Designing a minibinder against an expansin-like EG45 domain-containing protein

The target is an expansin-like EG45 domain-containing protein.

Target sequence: MRTDFIAALLATAATYTTASAIPRHESRNTCPNIPTFRATDYNWGCSPGGCGSNFKLAAAAGYREGAPGFNVQCSPIFIQQLWVPCRNADGSELPATSRVEAIWTQGPDYERQFLGVAHIYLREDGKTVNATARTDILPVRGAPMQFLFPVTIIS

Starting binder sequence: QDELEELLEEFREFMKEAGFGEEDFASMFNFNPDDALDPEDRRRLLEQAESQFKLFKEADEKNAQ

Predicted starting complex, target first:
Amino acid sequence: MRTDFIAALLATAATYTTASAIPRHESRNTCPNIPTFRATDYNWGCSPGGCGSNFKLAAAAGYREGAPGFNVQCSPIFIQQLWVPCRNADGSELPATSRVEAIWTQGPDYERQFLGVAHIYLREDGKTVNATARTDILPVRGAPMQFLFPVTIIS
Amino acid sequence: QDELEELLEEFREFMKEAGFGEEDFASMFNFNPDDALDPEDRRRLLEQAESQFKLFKEADEKNAQ
């Protein structure tokens, strides 16, 4: 049986062209209950020296109580498998009070790859919060154009 | 088998109850709905959907308290 749910969802998404202009902060009644980062414009490529990726990552202010929003560009590198600072769209560094890091790494069985992202921000009371999320890279057909990172780790 | 369809239906309903829009669920998967998936592609999609669903359930639990 083919994936009628996904087909219907994709077709529905195509019919919501005007709804894509609605600002997130104005849709309070429909805001998700799960803190989530949105990735868009995902792309990746490999050379003999390794693989790199690029994507935009965003979250609205208040995605968790007291959290600042962000809209950044992330470029994690697979060969190093280290956390890489994300940057503003113009390439400048993020402030220490609200910064984002990303990692592209491989699971222990080498068959699955992971993207991890972390929003590290300073609360008004002076404590630093690390909100971390991960998701698998979907391998079935090309890279996804966008995907979601549910926040699963708060420290 | 129908494991993938059952999982995706359960996952979709979970996302809807959590307040996500239909386009949010669709954005997690990138494939042409008219394409037939061979058994290996279906297996990979099932594994991906299971992992994603687990992550969203974990996030829901962590952020409920």

All structures and effects on binding described here are computed predictions, not measurements.

Trial 1. The binder edits F31L and F56V are predicted to weaken binding greatly against the starting design, which remains the reference, the best design so far. Binder Phe31 rests on target Ile6, and binder Phe56, in helix 3, on target Leu148 and Pro150. The variant cannot be placed reliably. Valine may be too short to cover that nonpolar patch, but the two edits are not separated.

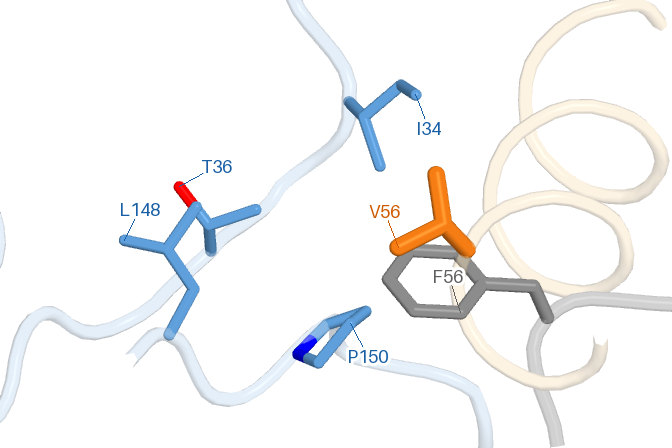
F56V beside target Ile34, Leu148 and Pro150, with the old side chain gray, the new one orange and target residues blue. Each close-up shows one of several predicted models, with close polar atoms joined by dashes; some don't hold up in repeat predictions, and the text doesn't count them.

Trial 2. With E6R and M28N, predicted affinity rises, and both edits enter the reference. Binder position 6 makes no lasting contact either way. In helix 2, binder Met28 lies against target Leu148, whereas Asn28 hydrogen-bonds to that residue's backbone as the pose shifts. An amide suits a strand's exposed backbone, which may explain the gain.

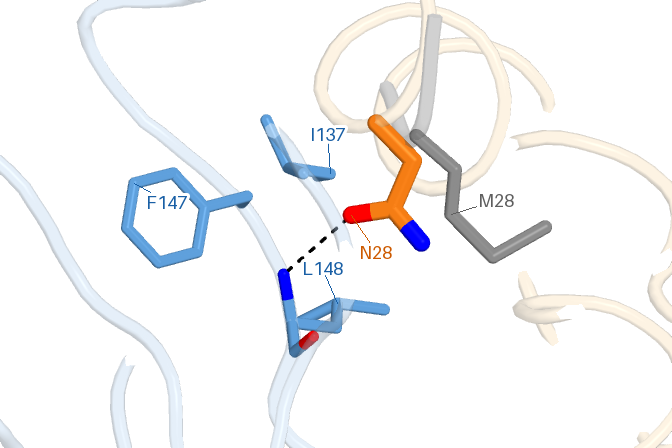
M28N with target Ile137, Phe147 and Leu148.

Trial 3. E13S, N30G and K62L are computed to be favorable and are carried forward. Binder position 13 stays out of steady contact, and Gly30 only grazes target Pro144. At binder position 62, lysine's hydrogen bond to the target Thr152 backbone gives way to leucine packing along target Val151 through Ile154. Covering this largely nonpolar stretch plausibly helps, although the pose also moves.

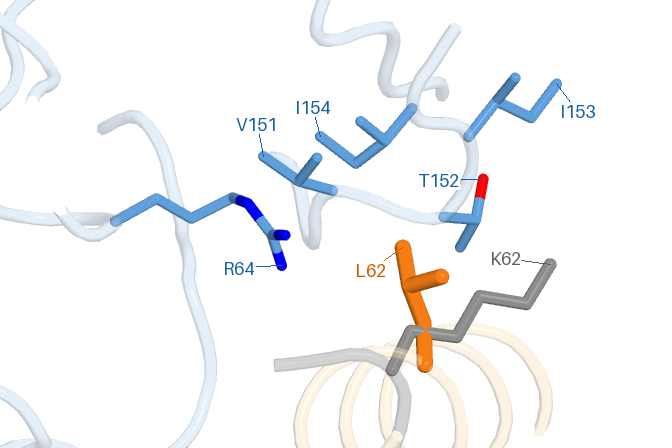
K62L with target Val151 through Ile154.

Trial 4. After F31M, Q52R and A59D, the modelled interaction gets much weaker. In the reference, binder Phe31 now has no steady partner, Gln52 hydrogen-bonds to target Thr135, and Ala59 sits on target Pro150. No dependable pose emerges, so it is only an inference that the new charges fit poorly there.

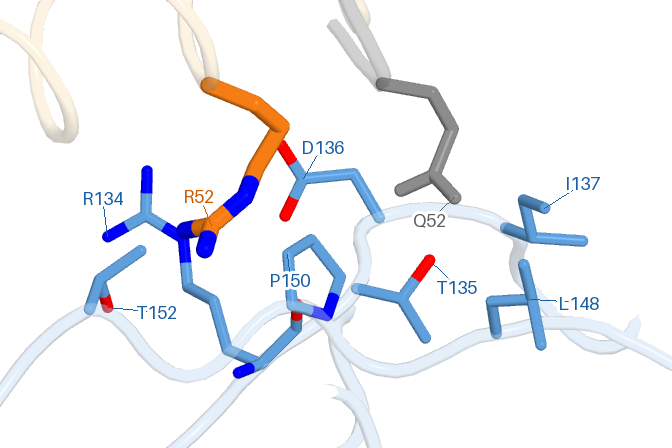
Q52R laid onto the reference pose, near target Arg134, Thr135 and Asp136.

Trial 5. E23L with L55N is predicted to be harmful. Binder position 23 loses a faint contact with target Gln146. Binder Leu55 packs against target Arg134, while Asn55 merely brushes target Arg134, Pro150 and Thr152. A polar side chain probably fills this site less well.

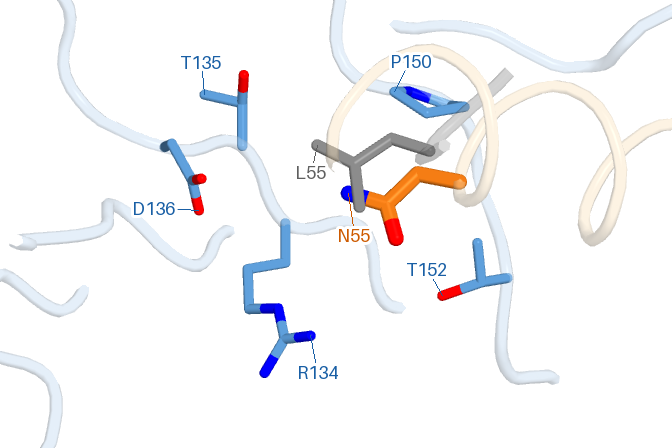
L55N with target Arg134, Pro150 and Thr152.

Trial 6. With F20L, N28R and E58P, predicted affinity falls steeply, and the binder's placement becomes uncertain. In the reference, binder Phe20 spans target Pro32, Ile34, Thr36 and Leu148, binder Asn28 currently lacks a steady contact, and binder Glu58 leans on target Thr152. Losing the broad ring could be costly, as could proline within helix 3.

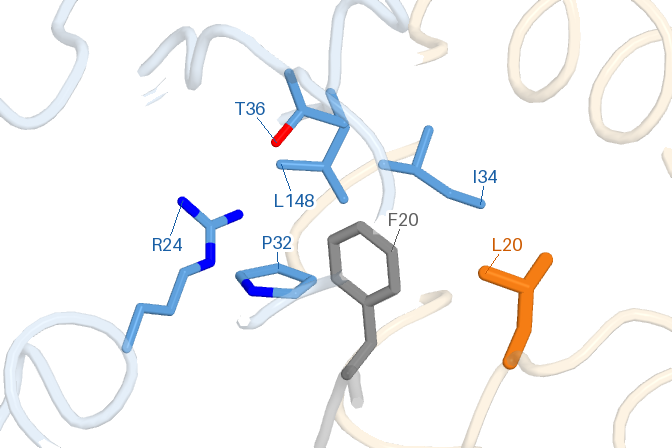
F20L laid onto the reference pose, near target Pro32, Ile34, Thr36 and Leu148.

Trial 7. A18G, S51R and A59E are computed to be highly unfavorable. The binder's original residues are all small: Ala18 meets target Asn33 and Ile34, Ser51 hydrogen-bonds to target Asp136, and Ala59 touches target Pro150. Long charged replacements may crowd the interface and glycine may loosen helix 1, but there is no trustworthy pose to check.

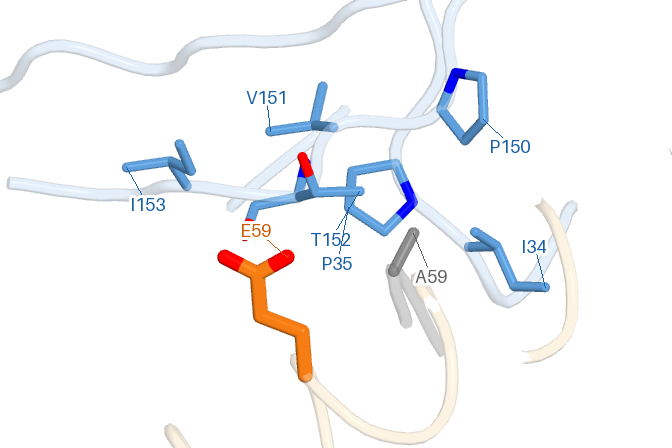
A59E laid onto the reference pose, near target Ile34, Pro35 and Pro150.

Trial 8. Together, A18G, F56Y and L62F are predicted to weaken binding sharply. Binder Gly18 keeps the backbone hydrogen bond to target Asn33 but loses target Ile34. Binder Tyr56 holds target Pro150 while giving up target Ile34 and Leu148, and binder Phe62 loses target Val151. Nonpolar packing thins at every edited site, so no single edit takes the blame.

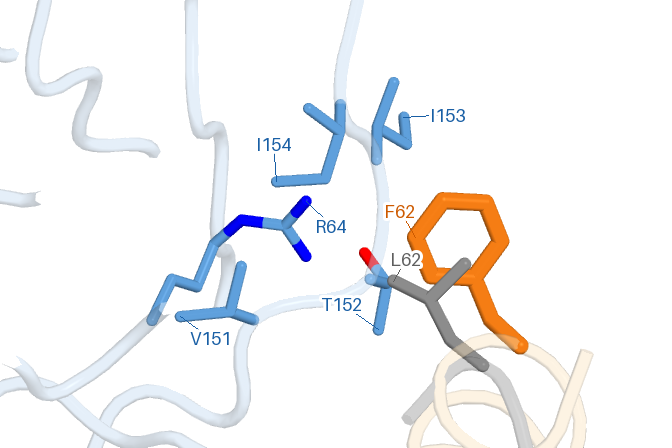
L62F with target Val151 through Ile154.

Trial 9. L55I alone is predicted to strengthen binding and joins the reference. Where leucine meets target Arg134, isoleucine also reaches target Thr135 and Pro150. The pose shifts, bringing binder Phe31 onto target Arg141, and binder Arg44 and Leu45 onto target Val140. Since the two side chains are isomers, shape probably matters: branching nearer the backbone seems to fit these strands better.

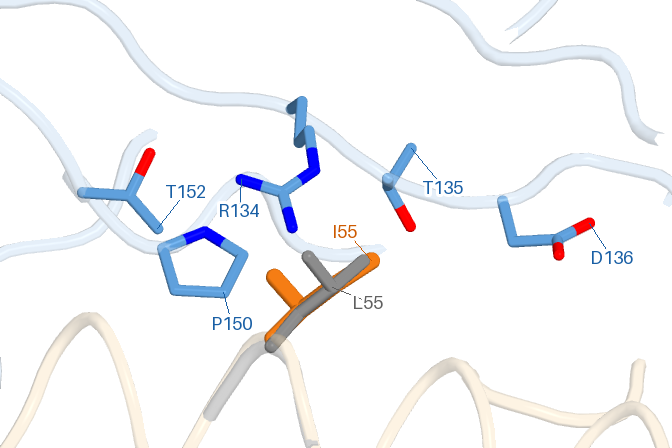
L55I with target Arg134, Thr135 and Pro150, the old binder laid onto the new pose.

Trial 10. G19M and Q48S make the modelled interaction far weaker. Binder Gln48 hydrogen-bonds to target Arg112 and the target Asp136 backbone, and lies against target Pro139; the shorter serine offers only hydrogen bonding to target Asp136. Binder Met19 settles on target Ile34, while binder Phe20 loses target Ile34, Thr36 and Leu148 in a shifted pose. Methionine may be displacing its more useful neighbor.

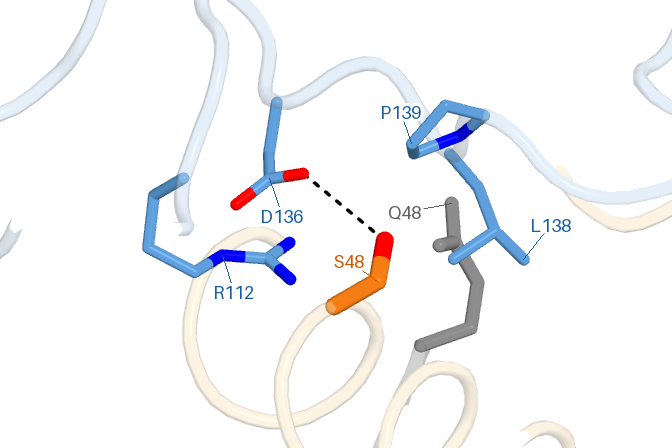
Q48S with target Arg112, Asp136 and Pro139.

Trial 11. F29L, N32D and D60A are predicted to be helpful, and all are kept. Binder Leu29 and Asp32 make no steady contact, and Ala60 rests on target Ile34 as aspartate does. Removing a charge beside that nonpolar residue may help. The pose also adjusts, and binder Asn28 packs against target Phe147 and Leu148 and regains its backbone hydrogen bond, so the benefit could be indirect.

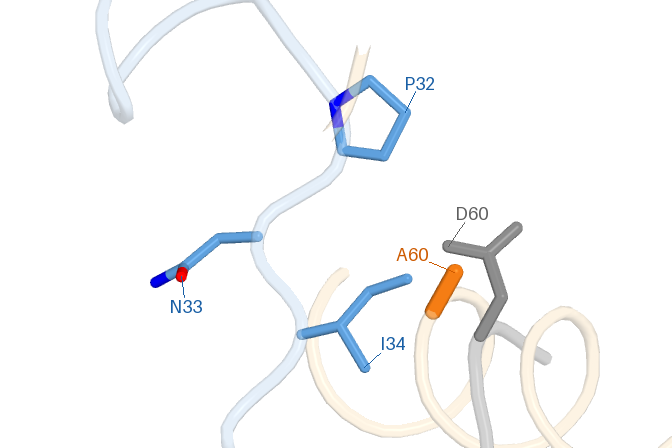
D60A with target Pro32, Asn33 and Ile34.

Trial 12. With N28Q, F31M and D41E, predicted affinity falls. Binder Gln28 preserves asparagine's contacts, Met31 trades target Leu138 for target Val140, and binder Glu41 retains a salt bridge to target Arg141. These contacts explain little, although elsewhere binder Arg44 loses its salt bridge to target Glu111.

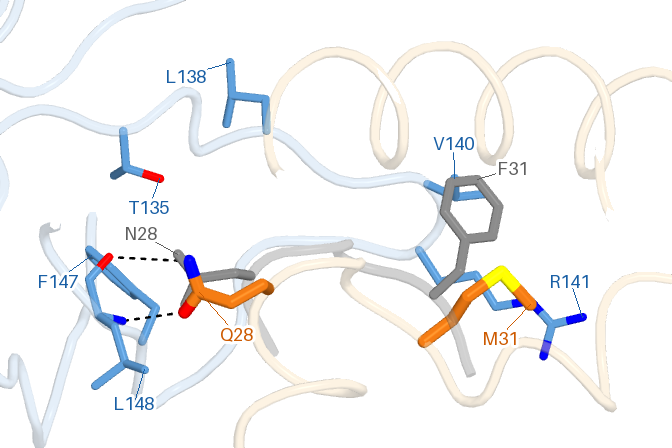
N28Q and F31M with target Leu138, Val140, Arg141, Phe147 and Leu148.

Trial 13. A18F, S27L and S51R are predicted to be very harmful. Binder Phe18 loses alanine's contact with target Pro32, while binder Leu27 gains packing on target Gln146. At binder position 51, arginine forfeits serine's hydrogen bond to target Asp136 and comes close to target Arg112. Repulsion between these positive charges is a likely contributor.

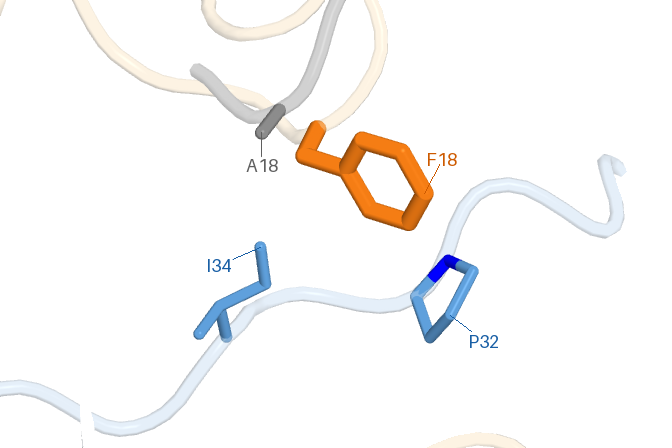
A18F with target Pro32 and Ile34.

Trial 14. Under D24Y and F31Y, the modelled interaction gets weaker. Binder Asp24 forms a salt bridge with target Arg38; tyrosine supplies a hydrogen bond and packing there, but no opposing charge. Binder Tyr31 skims target Val140, where phenylalanine lies on target Leu138 and Arg141. Either loss could matter.

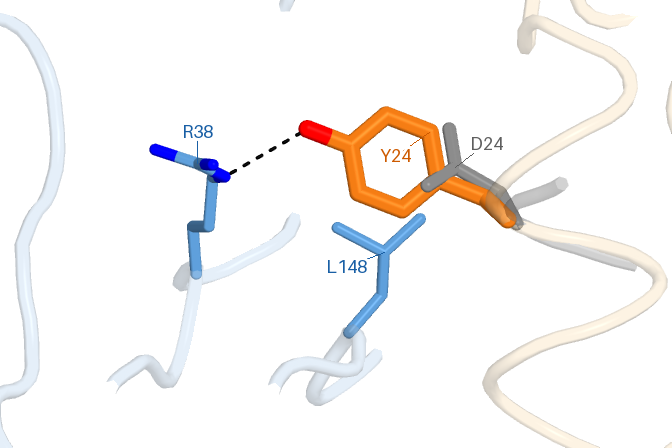
D24Y with target Arg38 and Leu148.

Trial 15. F14Y, N28M and F31W are computed to be unfavorable. Binder Tyr14 keeps target Ile34 and adds target Pro32. However, binder Met28 packs without hydrogen-bonding to the target Leu148 backbone, and binder Trp31 loses target Arg141. The added contact apparently does not repay these losses.

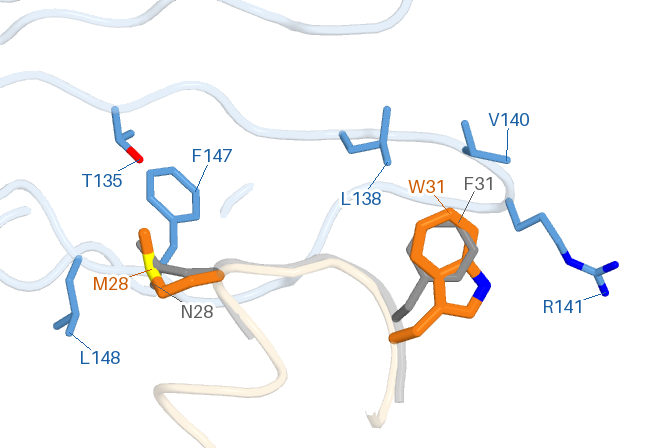
N28M and F31W with target Leu138, Arg141, Phe147 and Leu148.

Trial 16. F31Y by itself is predicted to be harmless, with no clear gain, so the reference keeps phenylalanine. Both rings lie on target Leu138 and Arg141. This points to D24Y as the likelier cause in trial 14, alone or in combination with F31Y.

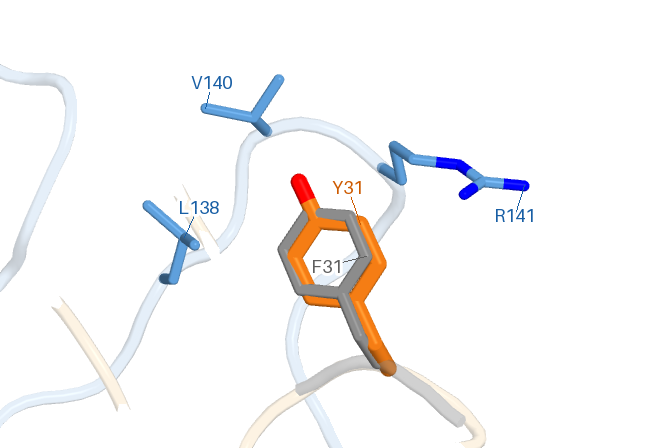
F31Y with target Leu138, Val140 and Arg141.

Trial 17. The single edit N28L is predicted to weaken binding. Leucine still touches target Leu148, but loses the backbone hydrogen bond and the packing on target Phe147; binder Phe56 also leaves target Ile34. Leucine resembles asparagine in shape, so the amide seems to matter. Glutamine keeps that bond in trial 12, where its extra length or the accompanying edits may account for the decline.

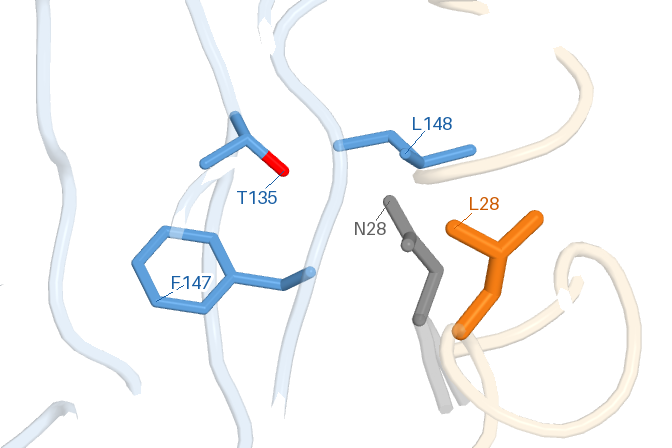
N28L with target Thr135, Phe147 and Leu148.

The best design comes from trial 11 and carries E6R, E13S, M28N, F29L, N30G, N32D, L55I, D60A and K62L. Its interface is modelled with confidence, and its predicted binding is far stronger than the starting design's.

Final binder sequence: QDELERLLEEFRSFMKEAGFGEEDFASNLGFDPDDALDPEDRRRLLEQAESQFKIFKEAAELNAQ

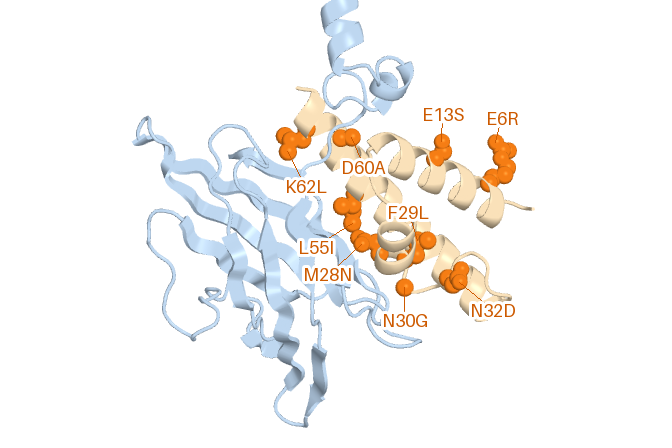
The final complex, with the target pale blue, the binder pale orange and side chains that differ from the start as orange spheres.

The predictions favor nonpolar cover for target Ile34, Leu148 and Pro150, supplied by phenylalanine at binder positions 14, 20 and 56 and alanine at 18, 59 and 60. They also favor binder Leu62 along target Val151 through Ile154. Single edits give the firmest support to binder Ile55, against target Arg134 and Pro150, and to binder Asn28, at the target Leu148 backbone. Binder position 31 accepts phenylalanine or tyrosine.

Around this core, the favored design matches polar groups: binder Gln48, Ser51 and Gln52 hydrogen-bond to target Asp136, binder Asp24, Asp41 and Glu58 pair with target Arg38, Arg141 and Arg134 respectively, and binder Arg43 and Arg44 pair with target Glu111. Judging mostly from combined edits, the predictions disfavor arginine at binder position 51, acidic residues at 59, smaller side chains at 20, 48 or 56, loss of the charge at 24, and a nonpolar side chain at 28.